# Fitting a minibinder to a GntR family regulator

A tyrosine stands out on the surface of this target, offering a broad aromatic ring to any protein that settles beside it. The target is a GntR family transcriptional regulator from Hyphomicrobiales, and the sequence shown may be one domain of it. The starting design is a minibinder of 79 residues.

Target: MKSAPAPDETVYASRAEYVHETLRAEMRSGQLKPGSRVREAELAERLKVSRTPIREAIRRLVENGLLEYNNLGGLSVARLDRAQVSELYALRAILEGAAASLAARHATREDVERIADLAEACARADTPAAAAHYNNLFHEGIHSCCRNRYLETLQMRFSDWLSLLPGTTFSTPGRIEQAHKEHSEIVEAIRSGDAEAAHRAAHDHIIESYRIRLKMMFPDLPPKSA

Starting binder: GDDDSSDAFTKLAEELLEILMEAEDSDDVDEILERISKAADKYGEDNPDSFKRSSFSKLIKLLIKLAISVVREAAAKRR

The two are predicted to dock like this:
């Protein structure tokens, strides 16, 4: 049935799935950045698969909005415009608020300790990239406490769209310390079982991240009409 | 201001989330998918080009597709 070069087929159902998951992981890690050119021949050589599974993976990524073609036929990692970033963050605030609320209802003492440890690791990170890594683990820790399979699946799939945000807000001076206060409020609301406070704290944390993101990505934002 | 122009997206996102949160009490995947379809149709009717979903923004289309995918994926895991 399968005669693939090199990839570890015991982990993936097909070569196309291997390619698809590898590219998703590279987007999440920042190895494959928004706007970067994507070339089939380079992928085939690097991933050691033929072009057929490469094309299938690309088709799926384009359908899901992660890759896009420009007017000249060039393929690249999708780049979000300002309206799309606004929509993405609106959805993120809704999802993260709901996740924190459910975590407040369902998290065990061990769950809270794990999430708190991740918030502390984020606060103590030596680089913006390390802070971003621990921030992602912090939110994933909250997501794992939801006890709602539809939300867990949604959040896993939504994370692909988050990888389209270039860089990290933690590169902004003072953001790591500010986020630690915001993370601490979320953790304490979850620890106390206060679902409404957890919802507000998580929602407000995402709204603040959105404001910083806008300044990073669109530094020449026009002033609002008077 | 700018919040008014994104209000329809937010309402769709909130409705889809509510559908998904309530769905955990139901085994009827087709009913869940019908509720998602009705929410998407309502959003399309509220936009200037309400005759077809093809007028939706790229991200709105992806959101609807994601909600459908989530329901199907979660239902498959229950088997």
């Amino acid at each position: 049935m399968k005669s693939a070069p090199a990839p570890d087929e015991t982990v993936y159902a097909s070569r196309a799935e291997y390619v698809h998951e590898t590219l998703r992981a590279e987007m999440r890690s920042g190895q494959l950045k928004p706007g970067s050119r994507v070339r089939e021949a380079e992928l085939a050589e690097r991933l050691k698969v033929s072009r057929t599974p490469i094309r299938e993976a690309i088709r799926r990524l384009v359908e899901n909005g992660l890759l896009e073609y420009n007017n000249l036929g060039g393929l690249s990692v999708a780049r979000l415009d300002r309206a799309q970033v606004s929509e993405l963050y609106a959805l993120r605030a809704i999802l993260e608020g709901a996740a924190a609320s459910l975590a407040a209802r369902h998290a065990t003492r061990e769950d809270v300790e794990r999430i708190a440890d991740l918030a502390e690791a984020c606060a103590r990170a030596d680089t913006p990239a390390a802070a971003a890594h621990y921030n992602n683990l912090f939110h994933e820790g909250i997501h794992s406490c939801c006890r709602n399979r539809y939300l867990e699946t949604l959040q896993m799939r939504f994370s692909d769209w988050l990888s389209l945000l270039p860089g990290t807000t933690f590169s902004t001076p003072g953001r790591i310390e500010q986020a630690h206060k915001e993370h601490s409020e979320i953790v304490e609301a979850i620890r106390s079982g206060d679902a409404e406070a957890a919802h507000r704290a998580a929602h407000d944390h995402i709204i603040e991240s959105y404001r910083i993101r806008l300044k990073m990505m669109f530094p020449d934002l026009p002033p609002k009409s008077a | 201001g700018d919040d008014d122009s994104s209000d329809a997206f937010t309402k769709l996102a909130e409705e889809l989330l509510e559908i998904l949160m309530e769905a955990e009490d139901s085994d009827d995947v087709d009913e869940i998918l019908e509720r998602i379809s009705k929410a998407a149709d309502k959003y399309g009717e509220d936009n200037p080009d309400s005759f077809k979903r093809s007028s939706f923004s790229k991200l709105i289309k992806l959101l609807i597709k994601l909600a459908i995918s989530v329901v199907r994926e979660a239902a498959a895991k229950r088997r």

That tyrosine is the target's Tyr150. The site also includes its nonpolar Leu91, Ile94, Leu154 and Trp161, with charged residues such as Glu87, Arg149 and Arg157 among them. The binder meets this surface with helices 1 and 4.

All structures and binding outcomes here come from computer prediction, and none from measurement. Each variant is built on and compared with the reference, meaning the best design so far.

## Helix 1 and the surface from Ser86 to Tyr150

What happens with S6L, early in the binder's helix 1? Predicted affinity increases. The original serine has no lasting contact with the target, whereas leucine reaches the target's Ser86 and Glu87. Both are polar, but their carbon atoms offer some surface for a longer nonpolar side chain to cover, which may explain the gain. Farther away, the binder's Glu24 meets the target's Asn148, and its Arg78 meets the target's Arg149. S6L is carried forward.

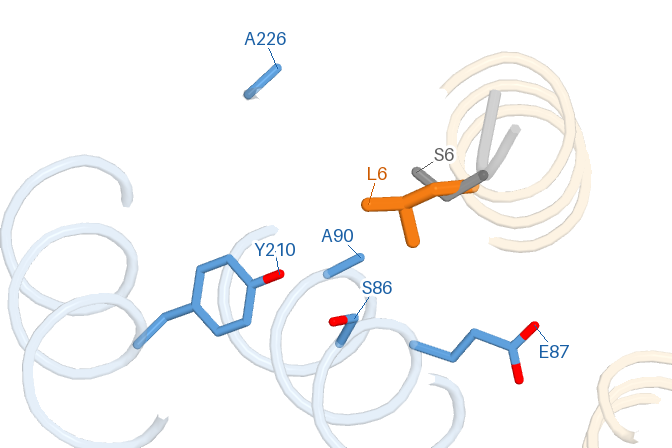
S6L is shown near the target's Ser86, Glu87 and Ala90, with the old side chain in gray, the new one in orange and target residues in blue. In every panel, a dashed line is a polar contact in that particular model; the description keeps to bonds found in a majority of the models.

How does the binder respond to L17V, midway along the same helix? Predicted binding is stronger. Leucine rests against the target's Ile94, and valine keeps that contact while adding the target's Leu95. The binder's Met21 also reaches the target's Ala98, although its Glu24 leaves the target's Asn148. A shorter side chain that touches more of the target suggests that the helix sits more snugly on this nonpolar patch. L17V joins the reference.

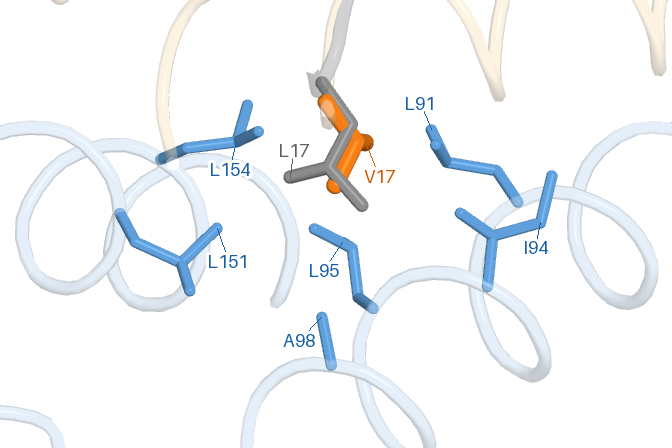
L17V is shown among the target's Leu91, Ile94, Leu95 and Ala98.

What comes of M21I + A74V, which changes both helices? This variant is expected to be a stronger binder. Isoleucine at binder position 21 gives up methionine's contacts with the target's Ala98, Leu102 and Leu151, keeping only the backbone hydrogen bond to Asn148. At binder position 74, valine retains alanine's contacts with the target's Arg149 and Tyr150 and extends to Thr153.

The surroundings shift too. The binder's Phe9 gains the target's Leu91, and its Glu24 returns to the target's Asn148 and forms a hydrogen bond with the backbone of Arg149. Meanwhile, the binder's Leu20 loses a backbone hydrogen bond to the target's Asn148, and its Leu59 leaves the target's Gln84. Fuller packing by valine is a plausible cause, but neither mutation is tested alone. Both are kept.

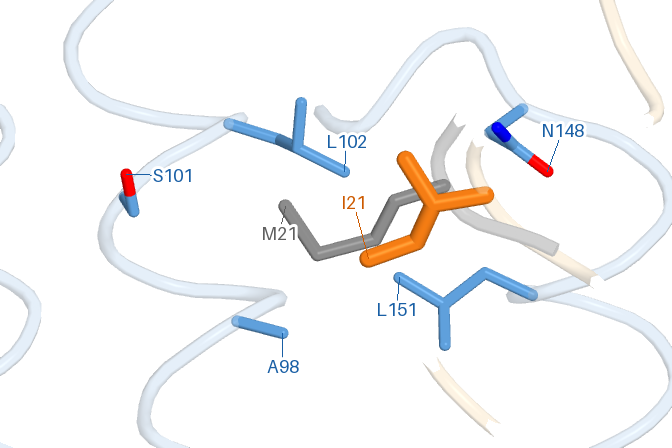
M21I is shown with the target's Ala98, Leu102, Asn148 and Leu151.

Does F9Y, which adds a hydroxyl to a ring in helix 1, alter the result? Predicted affinity stays about the same. Phenylalanine lies against the target's Glu87 and Leu91. Tyrosine stays on Glu87 and forms a hydrogen bond to its backbone, but exchanges Leu91 for Ala90. The new polar bond may simply offset the lost nonpolar contact. The reference keeps Phe9.

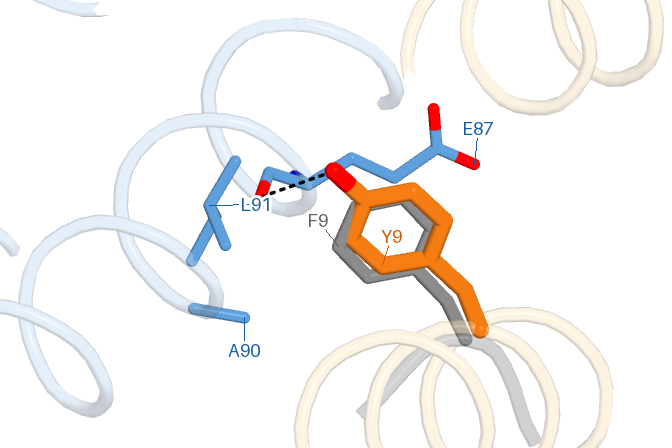
F9Y is shown beside the target's Glu87, Ala90 and Leu91.

## Around the target's Arg157, Tyr150 and Ala90

What is the effect of S69G in helix 4? Predicted binding is essentially unchanged. Serine forms a hydrogen bond with the target's Arg157, and glycine has no stable contact. The bond appears to add little, perhaps because water can replace it and the binder's Glu73 already pairs with that arginine in the reference. Ser69 stays.

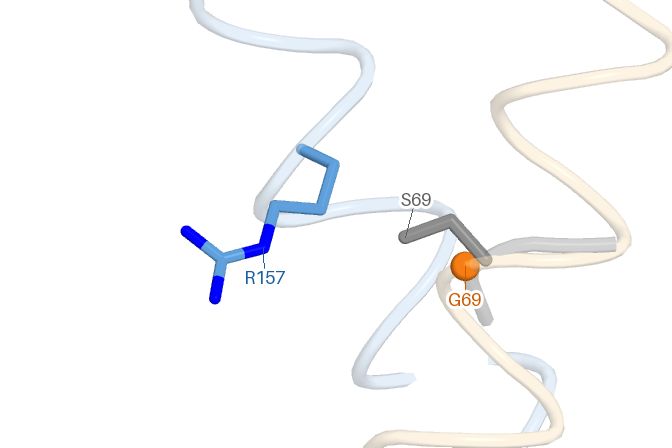
S69G is shown next to the target's Arg157.

How does A23L, late in helix 1, compare with the reference? Predicted affinity decreases. Alanine sits against the target's Tyr150, yet the larger leucine only grazes the ring. The binder's neighbouring Glu24 also loses both its salt bridge to the target's Arg149 and its hydrogen bond to that residue's backbone. Leucine probably does not fit the space and disturbs this end of the helix. The mutation is dropped.

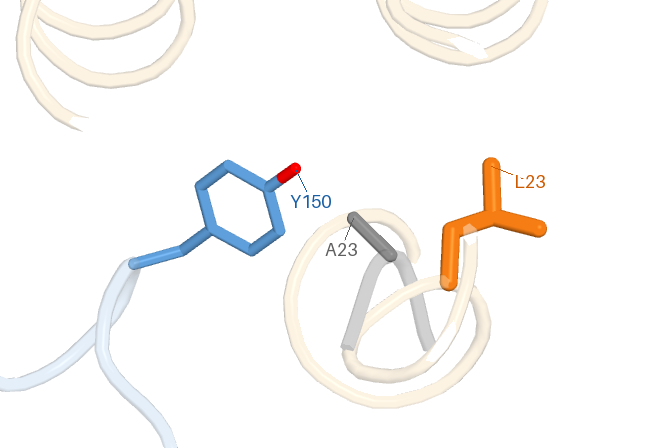
A23L is shown beside the target's Tyr150.

What about T10K, which puts a positive charge on helix 1? The prediction shows no real change in binding. Threonine only brushes the target's Ala90 and Ile94, while lysine leans on Ala90 and forms no salt bridge. This position seems to lie at the rim, where a flexible side chain can keep its charge in water. Thr10 is retained.

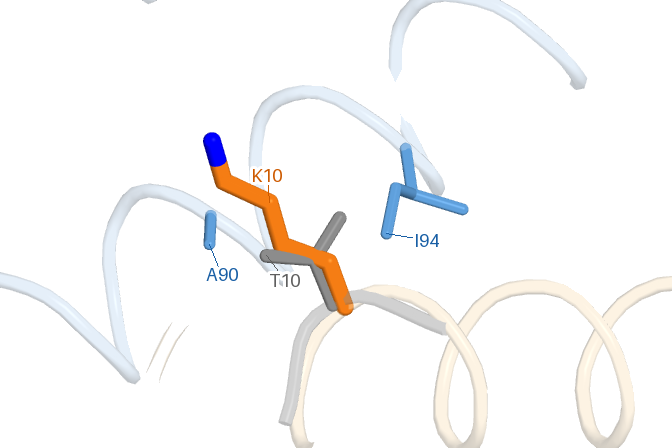
T10K is shown with the target's Ala90 and Ile94.

What follows from E24N + D27N, which neutralizes acids in helix 1 and the next loop? The variant is expected to bind about as well as the reference. Asparagine at binder position 24 loses the salt bridge to the target's Arg149, but still touches Asn148 and forms hydrogen bonds with the backbone of Arg147 and Arg149. Binder position 27 has no persistent contact in either form. The binder's Arg78 also leaves the target's Arg149, giving up some packing but relieving a close approach of like charges. These changes may balance, and neither mutation is adopted.

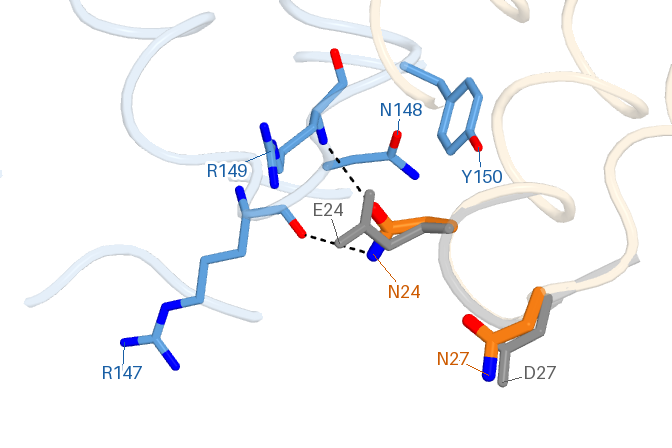
E24N + D27N is shown near the target's Arg147, Asn148, Arg149 and Tyr150.

And what of E24N + V70A, where the second mutation falls in helix 4? Predicted binding is weaker. Valine at binder position 70 nestles among the target's Tyr150, Thr153 and Leu154, whereas alanine reaches only Thr153. The binder's Asn24 touches the target's Asn148 and bonds to the backbone of Arg147, but no longer engages Arg149. The binder's Val74 loses the target's Thr153, and its Arg78 loses the target's Arg149 and a hydrogen bond to Tyr150.

Since E24N is tolerated in the previous variant, a gap left by V70A is the likelier cause, though that mutation is not isolated. The reference stands.

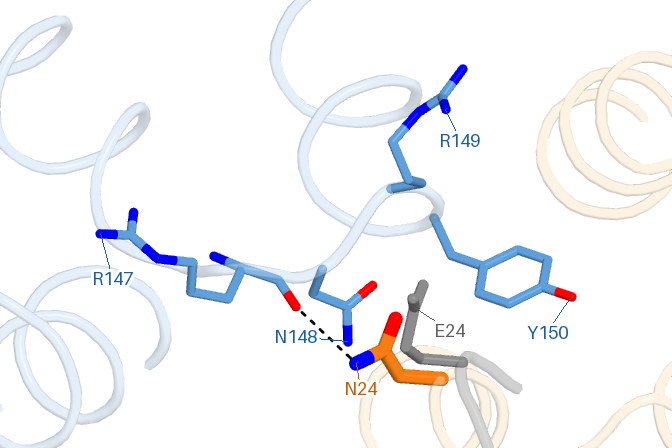
E24N is shown with the target's Arg147, Asn148, Arg149 and Tyr150.

## Near the target's Ile94 and Trp161

Does E14A, in helix 1, make a difference? Predicted affinity holds roughly level. Glutamate lies against the target's Ile94, and alanine scarcely reaches it. An acid has no charge partner in isoleucine, so the lost contact may be worth little. Glu14 remains in the reference.

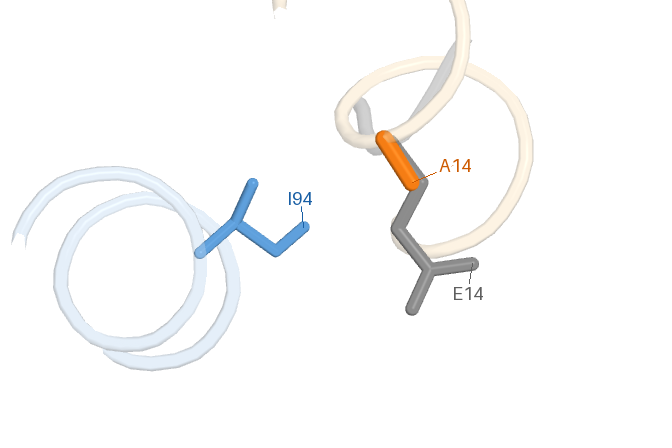
E14A is shown beside the target's Ile94.

How does A23G + L59Q fare, with a change in each helix? Binding is predicted to be much as before. Glycine at binder position 23 has only slight contact with the target's Tyr150, but the binder's Ile32 now meets that ring and may compensate. Glutamine at binder position 59 keeps the target's Glu87 and trades Trp161 for Gln84, a reasonable neighbour for a polar side chain. The binder's Phe9 loses the target's Leu91. Set beside A23L, this suggests that position 23 tolerates shrinking better than growing, although the paired mutations could mask each other. Neither is kept.

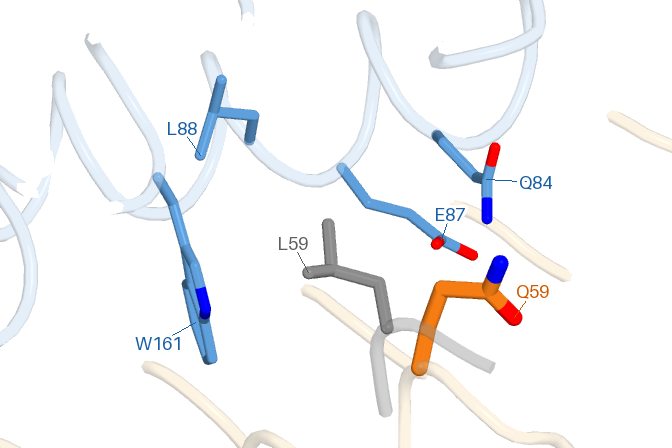
L59Q is shown among the target's Gln84, Glu87, Leu88 and Trp161.

What does E14G do by removing that helix 1 side chain altogether? Again, predicted affinity is about the same. Like alanine, glycine hardly touches the target's Ile94, which supports the inference that glutamate contributes little there. Glycine generally destabilizes helices, but no clear cost appears in this prediction. The reference is unchanged.

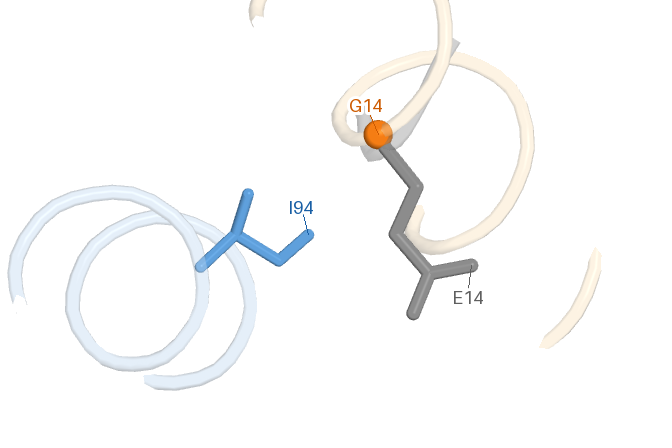
E14G is shown next to the target's Ile94.

What is the result of L62Y in helix 4? The variant is expected to be a comparable binder. Leucine contacts the target's Asn64, Gly65 and Trp161. Tyrosine keeps these, adds the target's Glu63 and forms a hydrogen bond with the backbone of the target's Val62. The added contacts do not explain the flat result, though the cost of taking polar groups out of water may cancel their benefit. The binder keeps Leu62.

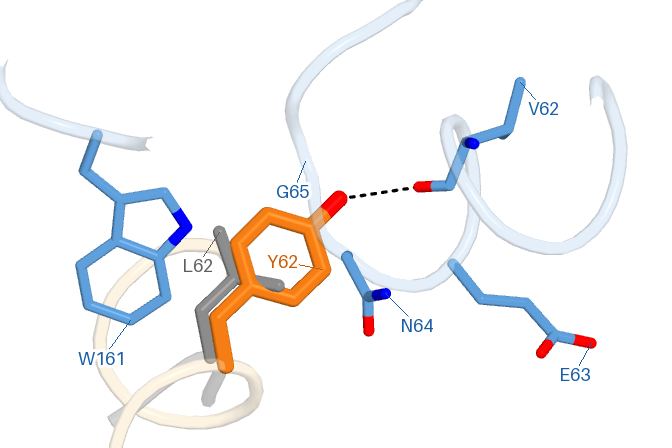
L62Y is shown with the target's Val62, Glu63, Asn64, Gly65 and Trp161.

Where does T10S + L63Q leave the binder? It is expected to be a weaker binder. Serine at binder position 10, like threonine, only skims the target's Ala90 and Ile94. Leucine at binder position 63 rests on the target's Leu91, while glutamine loses that contact and merely brushes Trp161. The binder's Phe9 also leaves the target's Leu91, and its Leu59 shifts from the target's Trp161 to Gln84.

A polar amide probably suits this nonpolar patch poorly. The tolerance for lysine at position 10 also points toward L63Q, without proving it responsible. Both mutations are set aside.

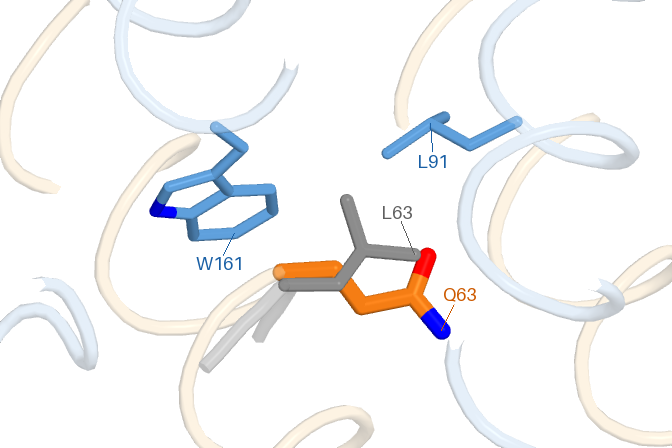
L63Q is shown near the target's Leu91 and Trp161.

What happens with L62I + L66F, one turn apart on helix 4? Predicted binding is neither clearly stronger nor weaker. Isoleucine at binder position 62 keeps the target's Asn64 and Trp161 but loses Gly65. Phenylalanine at binder position 66 preserves leucine's contacts with the target's Leu154, Arg157 and Trp161 and adds Asn64. Both remain nonpolar and still cover the tryptophan, which may be what matters here. The pair is not carried forward.

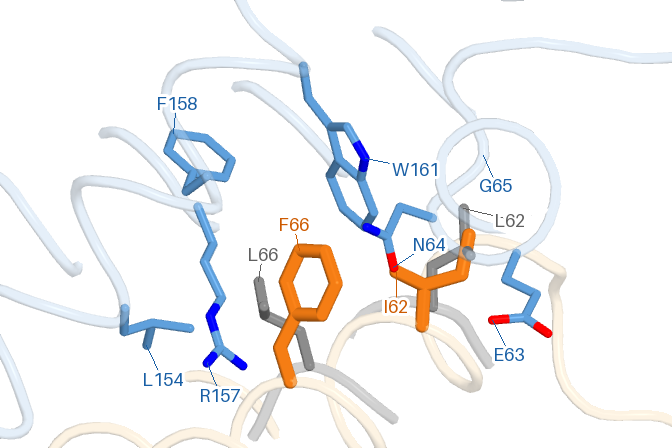
L62I + L66F is shown with the target's Asn64, Gly65, Leu154, Arg157 and Trp161.

## The whole interface

The best design overall carries S6L + L17V + M21I + A74V. Its predicted binding is far stronger than that of the starting design, and its interface is modelled with confidence.

Final binder: GDDDSLDAFTKLAEELVEILIEAEDSDDVDEILERISKAADKYGEDNPDSFKRSSFSKLIKLLIKLAISVVREVAAKRR

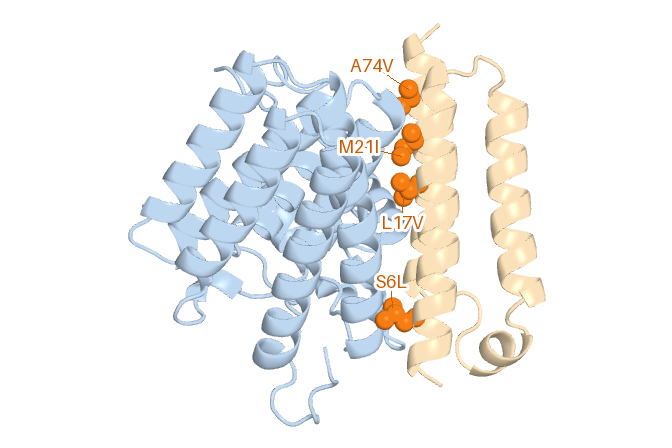
The final complex is shown with the target in pale blue, the binder in pale orange and the side chains that differ from the start as orange spheres.

## What this target wants from a binder

The predictions favor closely fitted nonpolar side chains on both helices. On the binder's helix 1, that means leucine at position 6 to reach the target's Ser86 and Glu87, and valine at 17 against its Ile94 and Leu95. Isoleucine at binder position 21 and valine at 74 are favored as a pair.

Around the target's Tyr150, the models support a small residue at binder position 23 and nonpolar cover from the binder's Leu20, Val70, Val71 and Val74. The target's Leu91 appears best served by the binder's Leu63 and a ring at position 9, and its Trp161 by sizeable hydrophobic or aromatic residues at binder positions 62 and 66.

Binder positions 10, 14 and 69 look permissive, and added hydrogen bonds from positions 9 and 62 bring no clear predicted gain. The predictions argue against a bulky residue at binder position 23 and, less directly, against shrinking Val70 or making Leu63 polar.